# Fitting an antibody to the HIT domain of NitFhit

This site on the HIT domain of *Caenorhabditis elegans* NitFhit, the nitrilase and fragile histidine triad fusion protein, mixes flexible, positively charged side chains with prolines, valines and a phenylalanine. A binder has to cover the nonpolar surface while compensating any charge it takes out of water.

Target sequence: GGLKFARFNIPADHIFYSTPHSFVFVNLKPVTDGHVLVSPKRVVPRLTDLTDAETADLFIVAKKVQAMLEKHHNVTSTTICVQDGKDAGQTVPHVHIHILPRRAGDFGD

Starting antibody Fv: VH: EVQLVQSGAEVKKPGSSVKVSCKASGYTFLDSYMHWVRQAPGQGLEWIGEILVEYEWTNYNQKFKDRATLTVDKSTSTAYMELSSLRSEDTAVYYCARQVLDPDEDNPIDIWGQGTLVTVSS VL: DIQMTQSPSSVSASVGDRVTITCKASQGISNDLAWYQQKPGKSPKLLIYAANKLGSGVPSRFSDSGSGTDFTLTISSLQPEDFATYFCQQSGGPPITFGGGTKVEIK

Co-folded model of the target and the binder:
Amino acid sequence: GGLKFARFNIPADHIFYSTPHSFVFVNLKPVTDGHVLVSPKRVVPRLTDLTDAETADLFIVAKKVQAMLEKHHNVTSTTICVQDGKDAGQTVPHVHIHILPRRAGDFGD
Amino acid sequence: EVQLVQSGAEVKKPGSSVKVSCKASGYTFLDSYMHWVRQAPGQGLEWIGEILVEYEWTNYNQKFKDRATLTVDKSTSTAYMELSSLRSEDTAVYYCARQVLDPDEDNPIDIWGQGTLVTVSS
Amino acid sequence: DIQMTQSPSSVSASVGDRVTITCKASQGISNDLAWYQQKPGKSPKLLIYAANKLGSGVPSRFSDSGSGTDFTLTISSLQPEDFATYFCQQSGGPPITFGGGTKVEIK
């Protein structure tokens, strides 16, 4: 068993946290060490397609995951971003929040 | 019965465009991707791109991104593939193929149209 | 792009023979593999998806084994209607790519 990310199947062993509305999984092409994604379970492409409940849950989960990853990776900074829409760089038609734990020099400042 | 019925064969000159239609029936068109795949004579299969029907979200094989346009008409359950700036190497059979979005199942590309031969010659 | 290397390119076989066709992905695709059968002048027909599930109406003599990068389609006892070309297809990463095909011919 697993969950859908657009048309892609995310295996259960790549999912390390979920709620009734959202799930957290590892990015297949991480930008930094510990790069994870948070998505609603419902397959919808745009943030504006989410219900208020889905939106609240999604960002509450993102906050919790940030705290967990900062502790795990021993960092004190995190980039949280959403590319919403094709012109913003979204390639997968499913809402997802990027969570990237950060440390000095990881992108070459 | 699920069916994808494509428009008829076309003969085109280099530099022109072609628009192939694919009429879907027997399933919920909105709950699916439509894929487009071509096959040159004696050759294998080449994916052109996909459209997520409900949201009209397209993704293209980079090879075709500047020349291919995928659209749908939801009211007639019809998908379209337009290929511009045609060359002789675009001579191929063009297929539409559907992928159902069922969150509880694996979702293959399972039903293909009959194919549309596009011949590009001067 | 994920390359799908399919072998052999052709095989000559008789009715009743066991036929195996292999497909290798250039990187891991988990079980996101399908097999298609194509007869001359016809569109592809789905045989197997998710690396081990039979398509609708597909007889049980068709099976797949493998995961990750190495996959094998087996026809346990070849029937007259099985003479065709077979393609594997990956959907584990964009773009979707296909193997080069294996033509199964009557001996």
């Amino acid at each position: 068993g697993g969950l859908k990310f657009a048309r892609f199947n995310i295996p259960a062993d790549h999912i390390f946290y979920s709620t009734p509305h959202s799930f957290v999984f590892v990015n297949l092409k991480p930008v930094t060490d510990g790069h994870v994604l948070v998505s609603p379970k419902r397959v919808v492409p745009r943030l504006t397609d989410l219900t208020d409940a889905e939106t609240a849950d999604l960002f509450i989960v993102a906050k919790k995951v940030q705290a967990m990853l900062e502790k795990h990776h021993n960092v004190t900074s995190t980039t949280i971003c959403v590319q919403d829409g094709k012109d913003a760089g979204q390639t997968v038609p499913h809402v997802h929040i990027h969570i990237l734990p950060r440390r000095a020099g990881d992108f070459g400042d | 019965e699920v069916q994808l019925v494509q428009s008829g064969a076309e003969v085109k000159k280099p530099g022109s465009s072609v628009k192939v239609s694919c009429k879907a029936s027997g399933y919920t068109f909105l709950d699916s991707y439509m894929h487009w795949v071509r096959q040159a004579p004696g050759q294998g299969l080449e994916w052109i791109g996909e459209i997520l029907v409900e949201y009209e979200w397209t993704n293209y094989n980079q090879k075709f991104k500047d020349r291919a346009t995928l659209t749908v008409d939801k009211s007639t359950s019809t998908a379209y593939m337009e290929l511009s700036s045609l060359r002789s190497e675009d001579t191929a059979v063009y297929y539409c193929a559907r992928q159902v979005l069922d969150p509880d199942e694996d979702n293959p590309i399972d039903i293909w149209g009959q194919g549309t031969l596009v011949t590009v010659s001067s | 792009d994920i390359q799908m290397t399919q072998s052999p390119s052709s095989v000559s076989a008789s009715v009743g023979d066991r036929v195996t066709i292999t497909c290798k992905a250039s990187q891991g695709i988990s079980n996101d593999l399908a097999w298609y059968q194509q007869k001359p002048g016809k569109s592809p027909k789905l045989l197997i998806y998710a690396a081990n599930k039979l398509g609708s109406g597909v007889p049980s003599r068709f099976s797949d084994s493998g995961s990750g990068t190495d996959f094998t389609l087996t026809i346990s006892s070849l029937q007259p209607e099985d003479f065709a070309t077979y393609f594997c297809q990956q959907s584990g990463g964009p773009p979707i790519t296909f193997g080069g095909g294996t033509k199964v011919e009557i001996k």

Every structure and outcome here was computed, and none was measured in an experiment. H: and L: mark the antibody's heavy and light chains, target residues have no prefix, and numbering is sequential along each chain.

## The CDR-H2 aromatic and CDR-H3

In trial 1, predicted binding dropped with H:Trp57→Phe, H:Leu101→Asn and H:Asp104→Gly. The tryptophan had lain against Pro45, Gly85, Lys86, Gln90 and Pro93, while the two CDR-H3 residues had no stable contacts. The variant could not be placed reliably, so lost tryptophan packing was only a possible cause.

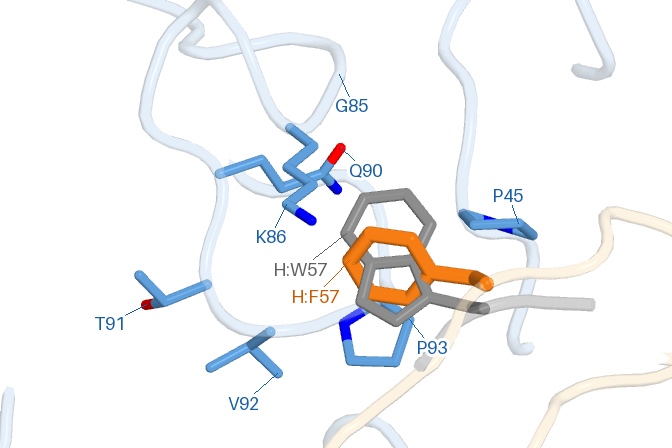
H:Trp57→Phe, with the old side chain gray, the new one orange, and target residues including Pro45, Lys86, Gln90 and Pro93 blue. The close-ups each come from a single predicted structure, whose polar contacts are dashed; the text follows the consensus of the predictions, so the two can differ.

Trial 2 combined H:Trp57→Tyr, H:Leu101→Asn and H:Asn107→Thr, and its modelled interface was likely worse than that of the running best. H:Asn107 had only grazed Lys4. Again there was no trustworthy structure to interpret, and the starting design stayed.

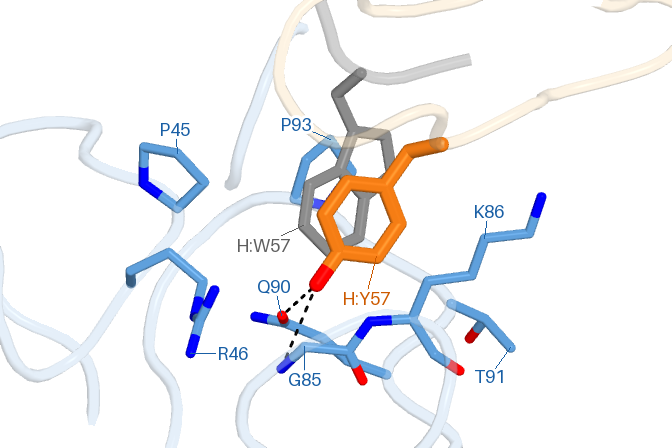
H:Trp57→Tyr beside Pro45, Lys86, Gln90 and Pro93.

## The CDR3 loops around Arg7

In trial 3, L:Pro94→Asp alone greatly strengthened predicted binding and became the running best. The CDR-L3 proline had rested on Phe8, whereas the aspartate only brushed Arg7 and Phe8. However, L:Ser91 and L:Gly93 gained backbone hydrogen bonds to Arg7, while packing was lost between H:Trp57 and Gly85 and between H:Gln99 and Arg7. My guess is that removing the proline let the loop adjust, and that negative charge suited the nearby arginine.

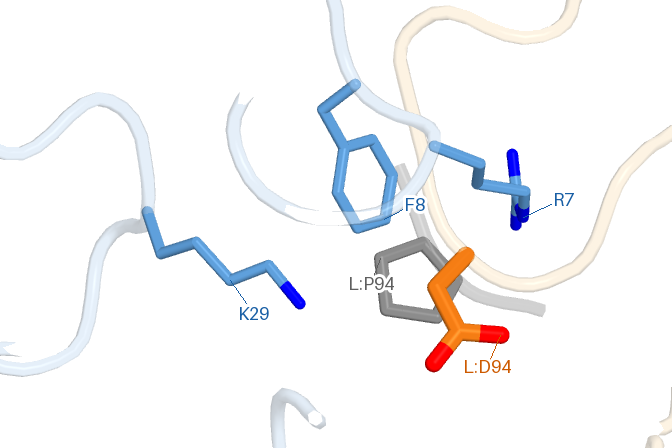
L:Pro94→Asp with Arg7, Phe8 and Lys29.

Trial 4 made H:Gln99→Met, H:Pro103→Asp and L:Asn31→Ser: by prediction a slightly better binder, and carried forward. In CDR-H3, methionine packed against Arg7, which glutamine had hardly reached, and position 103 went from skimming Lys4 to resting on Val43. L:31 stayed out of contact, and the new CDR-L3 backbone bonds disappeared. Better packing may have outweighed that loss, but no mutation was isolated.

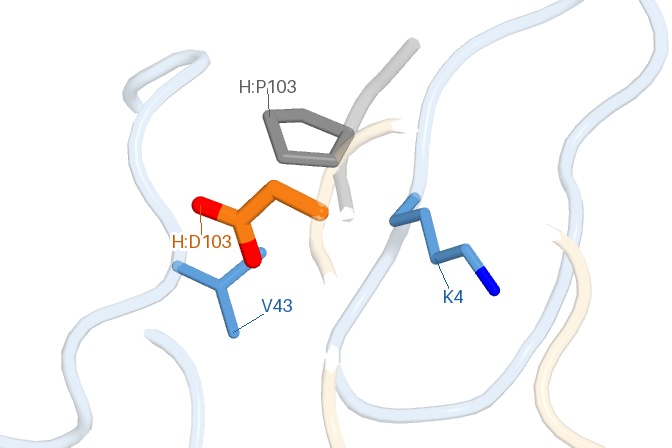
H:Pro103→Asp with Lys4 and Val43.

## CDR-L3 and the Lys86 edge

In trial 5, modelled binding stayed about level with H:Glu56→Asp, L:Ser91→Asp and L:Gly93→Glu, so none was kept. Both light-chain positions had been marginal contacts. Now L:Asp91 made a backbone hydrogen bond to Arg7, L:Glu93 paired with Lys29, and L:Asp94 paired with Arg7, while H:56 remained unengaged. These gains did not explain the flat result.

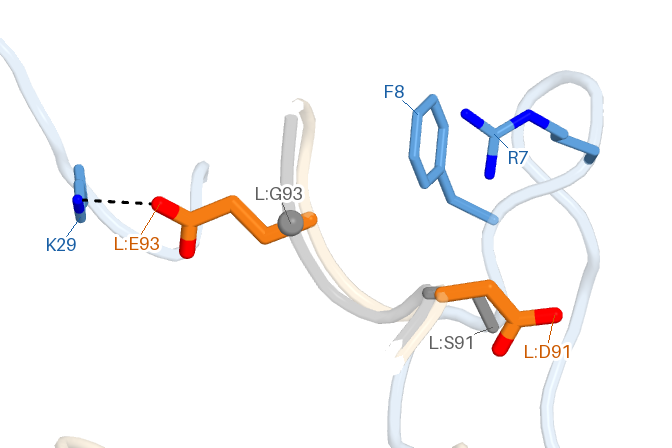
L:Ser91→Asp and L:Gly93→Glu near Arg7, Phe8 and Lys29.

Trial 6 joined H:Thr58→Asp to L:Ser91→Asp and L:Gly93→Glu. Its computed interface was likely better, and it became the running best. H:58, in CDR-H2, kept its backbone bond to Lys86 and exchanged a further hydrogen bond for a salt bridge. The new light-chain acids made only glancing contact, L:Asp94 paired with Arg7, and H:Asp103 left Val43. Comparison with trial 5 suggests that the Lys86 bridge helped, although the variants also differed at H:56.

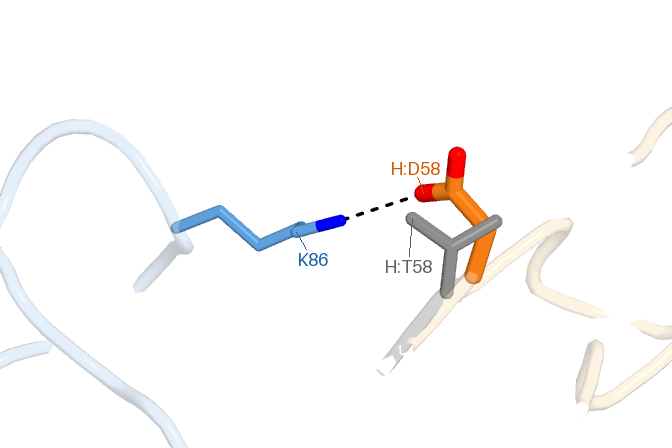
H:Thr58→Asp beside Lys86.

In trial 7, H:Asp58→Trp, L:Asp91→Phe and L:Ile96→Glu weakened predicted binding and were discarded. Tryptophan kept the backbone bond to Lys86 but replaced the salt bridge with packing, and L:91 remained peripheral. L:96 traded packing on Arg7 for a salt bridge, while H:Glu50 lost its packing there. I suspect these losses outweighed the gains, which included contacts with Thr91 and Asn9.

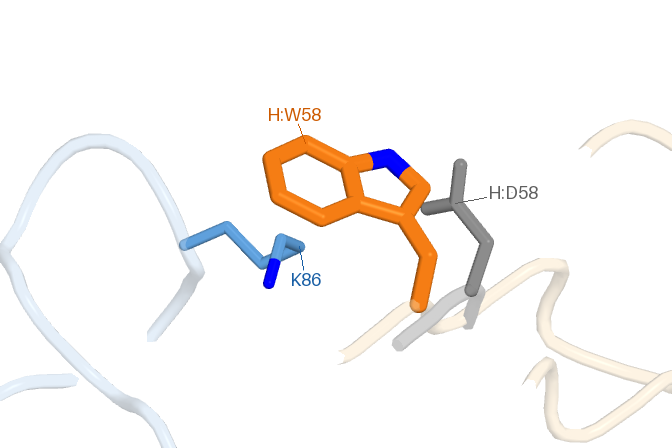
H:Asp58→Trp beside Lys86.

Trial 8 restored starting residues through H:Met99→Gln, L:Glu93→Gly and L:Asp94→Pro: probably a worse binder, as modelled, and not kept. Arg7 lost its bridge to L:94 and its packing with H:99, H:Glu50 and L:Ile96. L:93 lost its faint touch on Phe8, and H:Asn107 its bond to Lys4. L:Asp91 picked up a bridge to Arg7, apparently too little compensation.

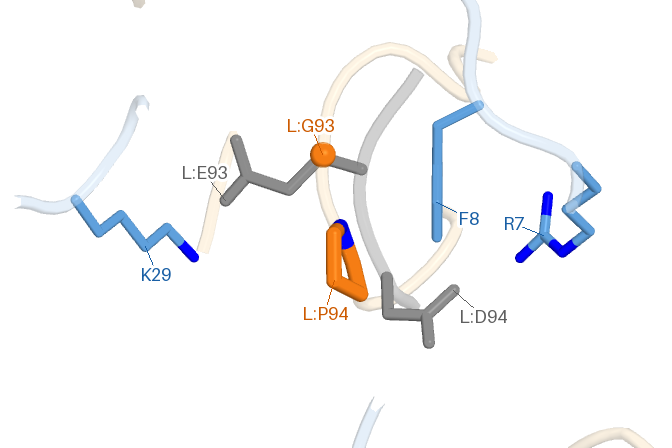
L:Asp94→Pro and L:Glu93→Gly with Arg7, Phe8 and Lys29.

## The rim near Lys4 and Pro11

In trial 9, expected binding rose slightly with H:Glu54→Lys, H:Glu56→Asp and H:Asn107→Thr, and all three were retained. Neither CDR-H2 position engaged the target before or after. Threonine hydrogen-bonded to Lys4 as asparagine had, and H:Asp103 regained Val43. The small gain may have been indirect and could not be assigned to one mutation.

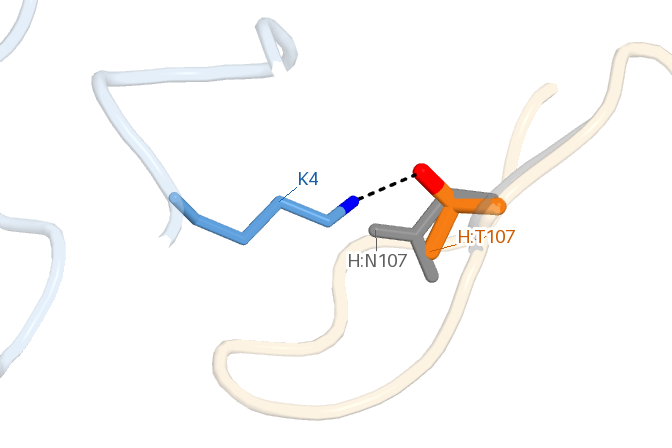
H:Asn107→Thr beside Lys4.

Trial 10, with L:Ser30→Gly, L:Gly55→Ala and L:Gly92→Ala, gave a predicted interface about equal to that of the running best, which stayed. L:30 lost a faint contact with Pro11, L:55 remained unengaged, and L:Ala92 grazed Leu28 as well as Phe8. H:Trp57 added packing on Val92. These outer positions seemed tolerant of small changes.

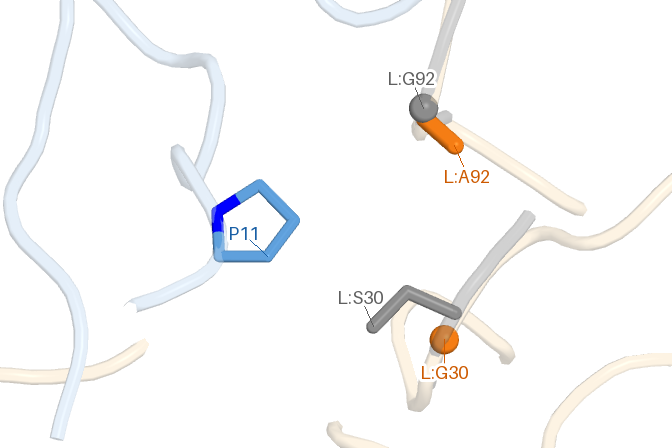
L:Gly92→Ala and L:Ser30→Gly, shown with Pro11.

## Across the heavy- and light-chain contacts

In trial 11, H:Trp57→Tyr, H:Asp58→Thr and L:Asp94→Phe greatly weakened computed binding and were dropped. The old residues had supplied packing around Pro45 and Pro93 and salt bridges to Lys86 and Arg7. No dependable binding geometry emerged, so I can only guess that disturbing both regions together was too costly.

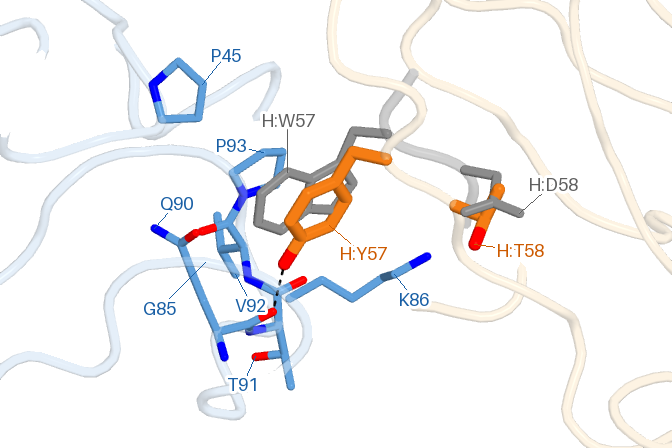
H:Trp57→Tyr and H:Asp58→Thr near Pro45, Lys86, Gln90 and Pro93.

Trial 12 brought H:Asp103→Leu, H:Thr107→Asp and L:Asp32→His: a worse binder by prediction, and set aside. Leucine packed on Lys4 as well as Val43, and H:107 turned its Lys4 hydrogen bond into a salt bridge. However, L:32 in CDR-L1 lost its hydrogen bond to Asn9, and L:Ile96 came off Arg7. Those losses may have mattered more than the gains, which included other packing on Gly85, Arg7 and Lys29.

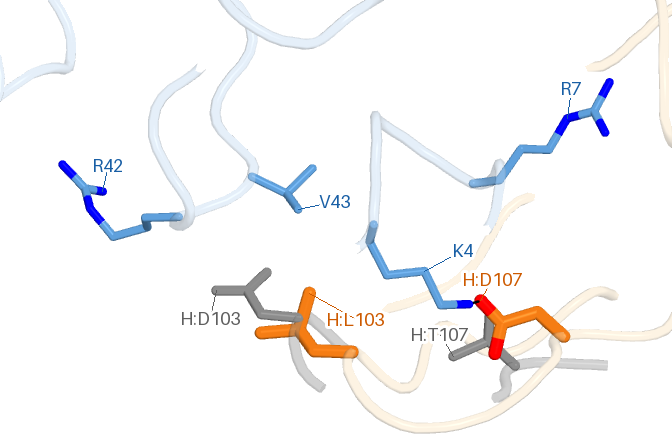
H:Asp103→Leu and H:Thr107→Asp with Lys4, Arg7, Arg42 and Val43.

In trial 13, predicted binding held about level with L:Gly92→Phe, which was not adopted. Glycine had skimmed Phe8, whereas the ring settled against Leu28, and H:Trp57 regained Gly85. Extra nonpolar contact at this edge apparently offered little.

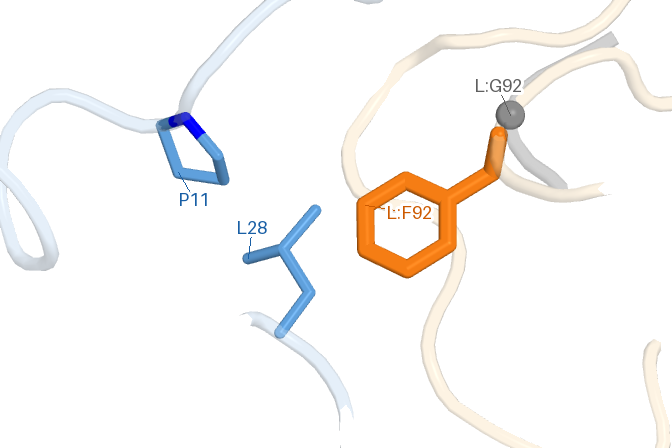
L:Gly92→Phe with Pro11 and Leu28.

## The Pro45 and Pro93 surface

Trial 14 tested H:Trp57→Tyr alone, and the modelled interface was likely worse, leaving the running best in place. Tyrosine packed on Gly85, Lys86, Gln90 and Pro93 and hydrogen-bonded to Gln90 and the Lys86 backbone, but lost Pro45. H:Asp58 lost its backbone bond and L:Ile96 its Arg7 packing, although other contacts formed with Lys86 and Lys29. The broader indole probably spanned this surface better, and added hydrogen bonds did not make up for it.

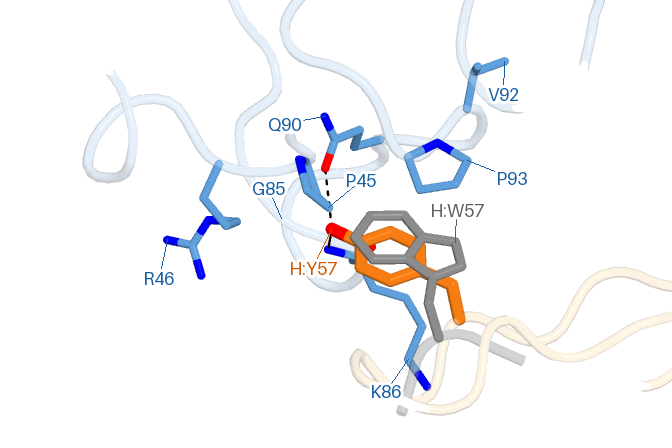
H:Trp57→Tyr among Pro45, Gly85, Lys86, Gln90 and Pro93.

In trial 15, H:Trp57→Phe, L:Asp91→Ser and L:Asp94→Tyr weakened expected binding and were not kept. Phenylalanine gained Thr91 but also missed Pro45. L:Tyr94 kept Phe8 without the Arg7 bridge, while L:Ser91 gained a backbone bond to Arg7. H:Glu50 lost its Arg7 packing, and H:Asp58 and H:Thr107 lost hydrogen bonds. The smaller ring, the missing acids or both could have been responsible.

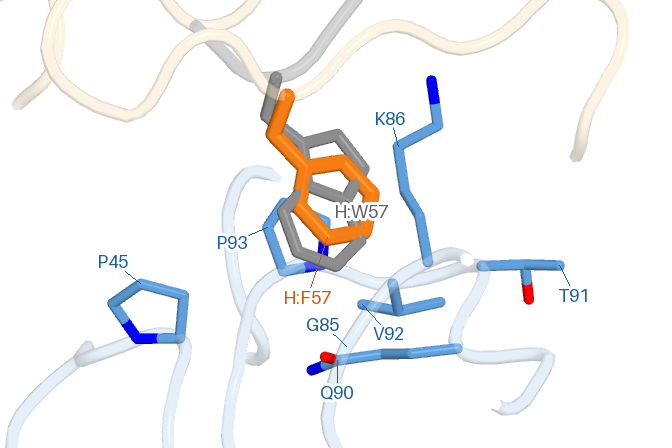
H:Trp57→Phe with Pro45, Lys86, Gln90, Thr91 and Pro93.

## The whole interface

The overall best was the trial 9 design, which accumulated the mutations of trials 3, 4, 6 and 9 and was predicted to bind far better than the start.

Final sequence: VH: EVQLVQSGAEVKKPGSSVKVSCKASGYTFLDSYMHWVRQAPGQGLEWIGEILVKYDWDNYNQKFKDRATLTVDKSTSTAYMELSSLRSEDTAVYYCARMVLDDDEDTPIDIWGQGTLVTVSS VL: DIQMTQSPSSVSASVGDRVTITCKASQGISSDLAWYQQKPGKSPKLLIYAANKLGSGVPSRFSDSGSGTDFTLTISSLQPEDFATYFCQQDGEDPITFGGGTKVEIK

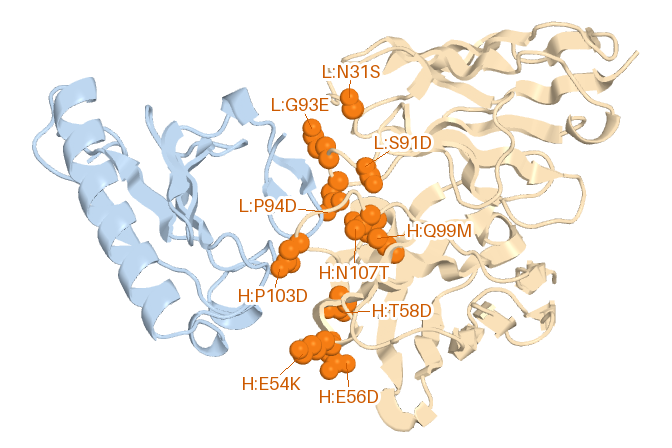
The final complex, with the target pale blue, the binder pale orange and side chains that differ from the start as orange spheres.

The predictions favor surrounding Arg7 with both charge and packing: acids at H:50 and L:94, with H:Tyr33, H:His35, H:Met99 and L:Ile96 against the arginine. They also favor tryptophan at H:57, reaching from Pro45 to Pro93, and aspartate at H:58 for Lys86. With less certainty, they support H:Asp103 on Val43, H:Thr107 and the H:Glu105 backbone bonding to Lys4, and L:Asp32 bonding to Asn9.

They disfavor smaller aromatics at H:57 and proline at L:94. Aromatics at L:94 and glutamate at L:96 also fared poorly, though only in combinations. Bulk at L:92 brought no predicted benefit, and new salt bridges did not reliably pay when existing packing on Arg7 was lost.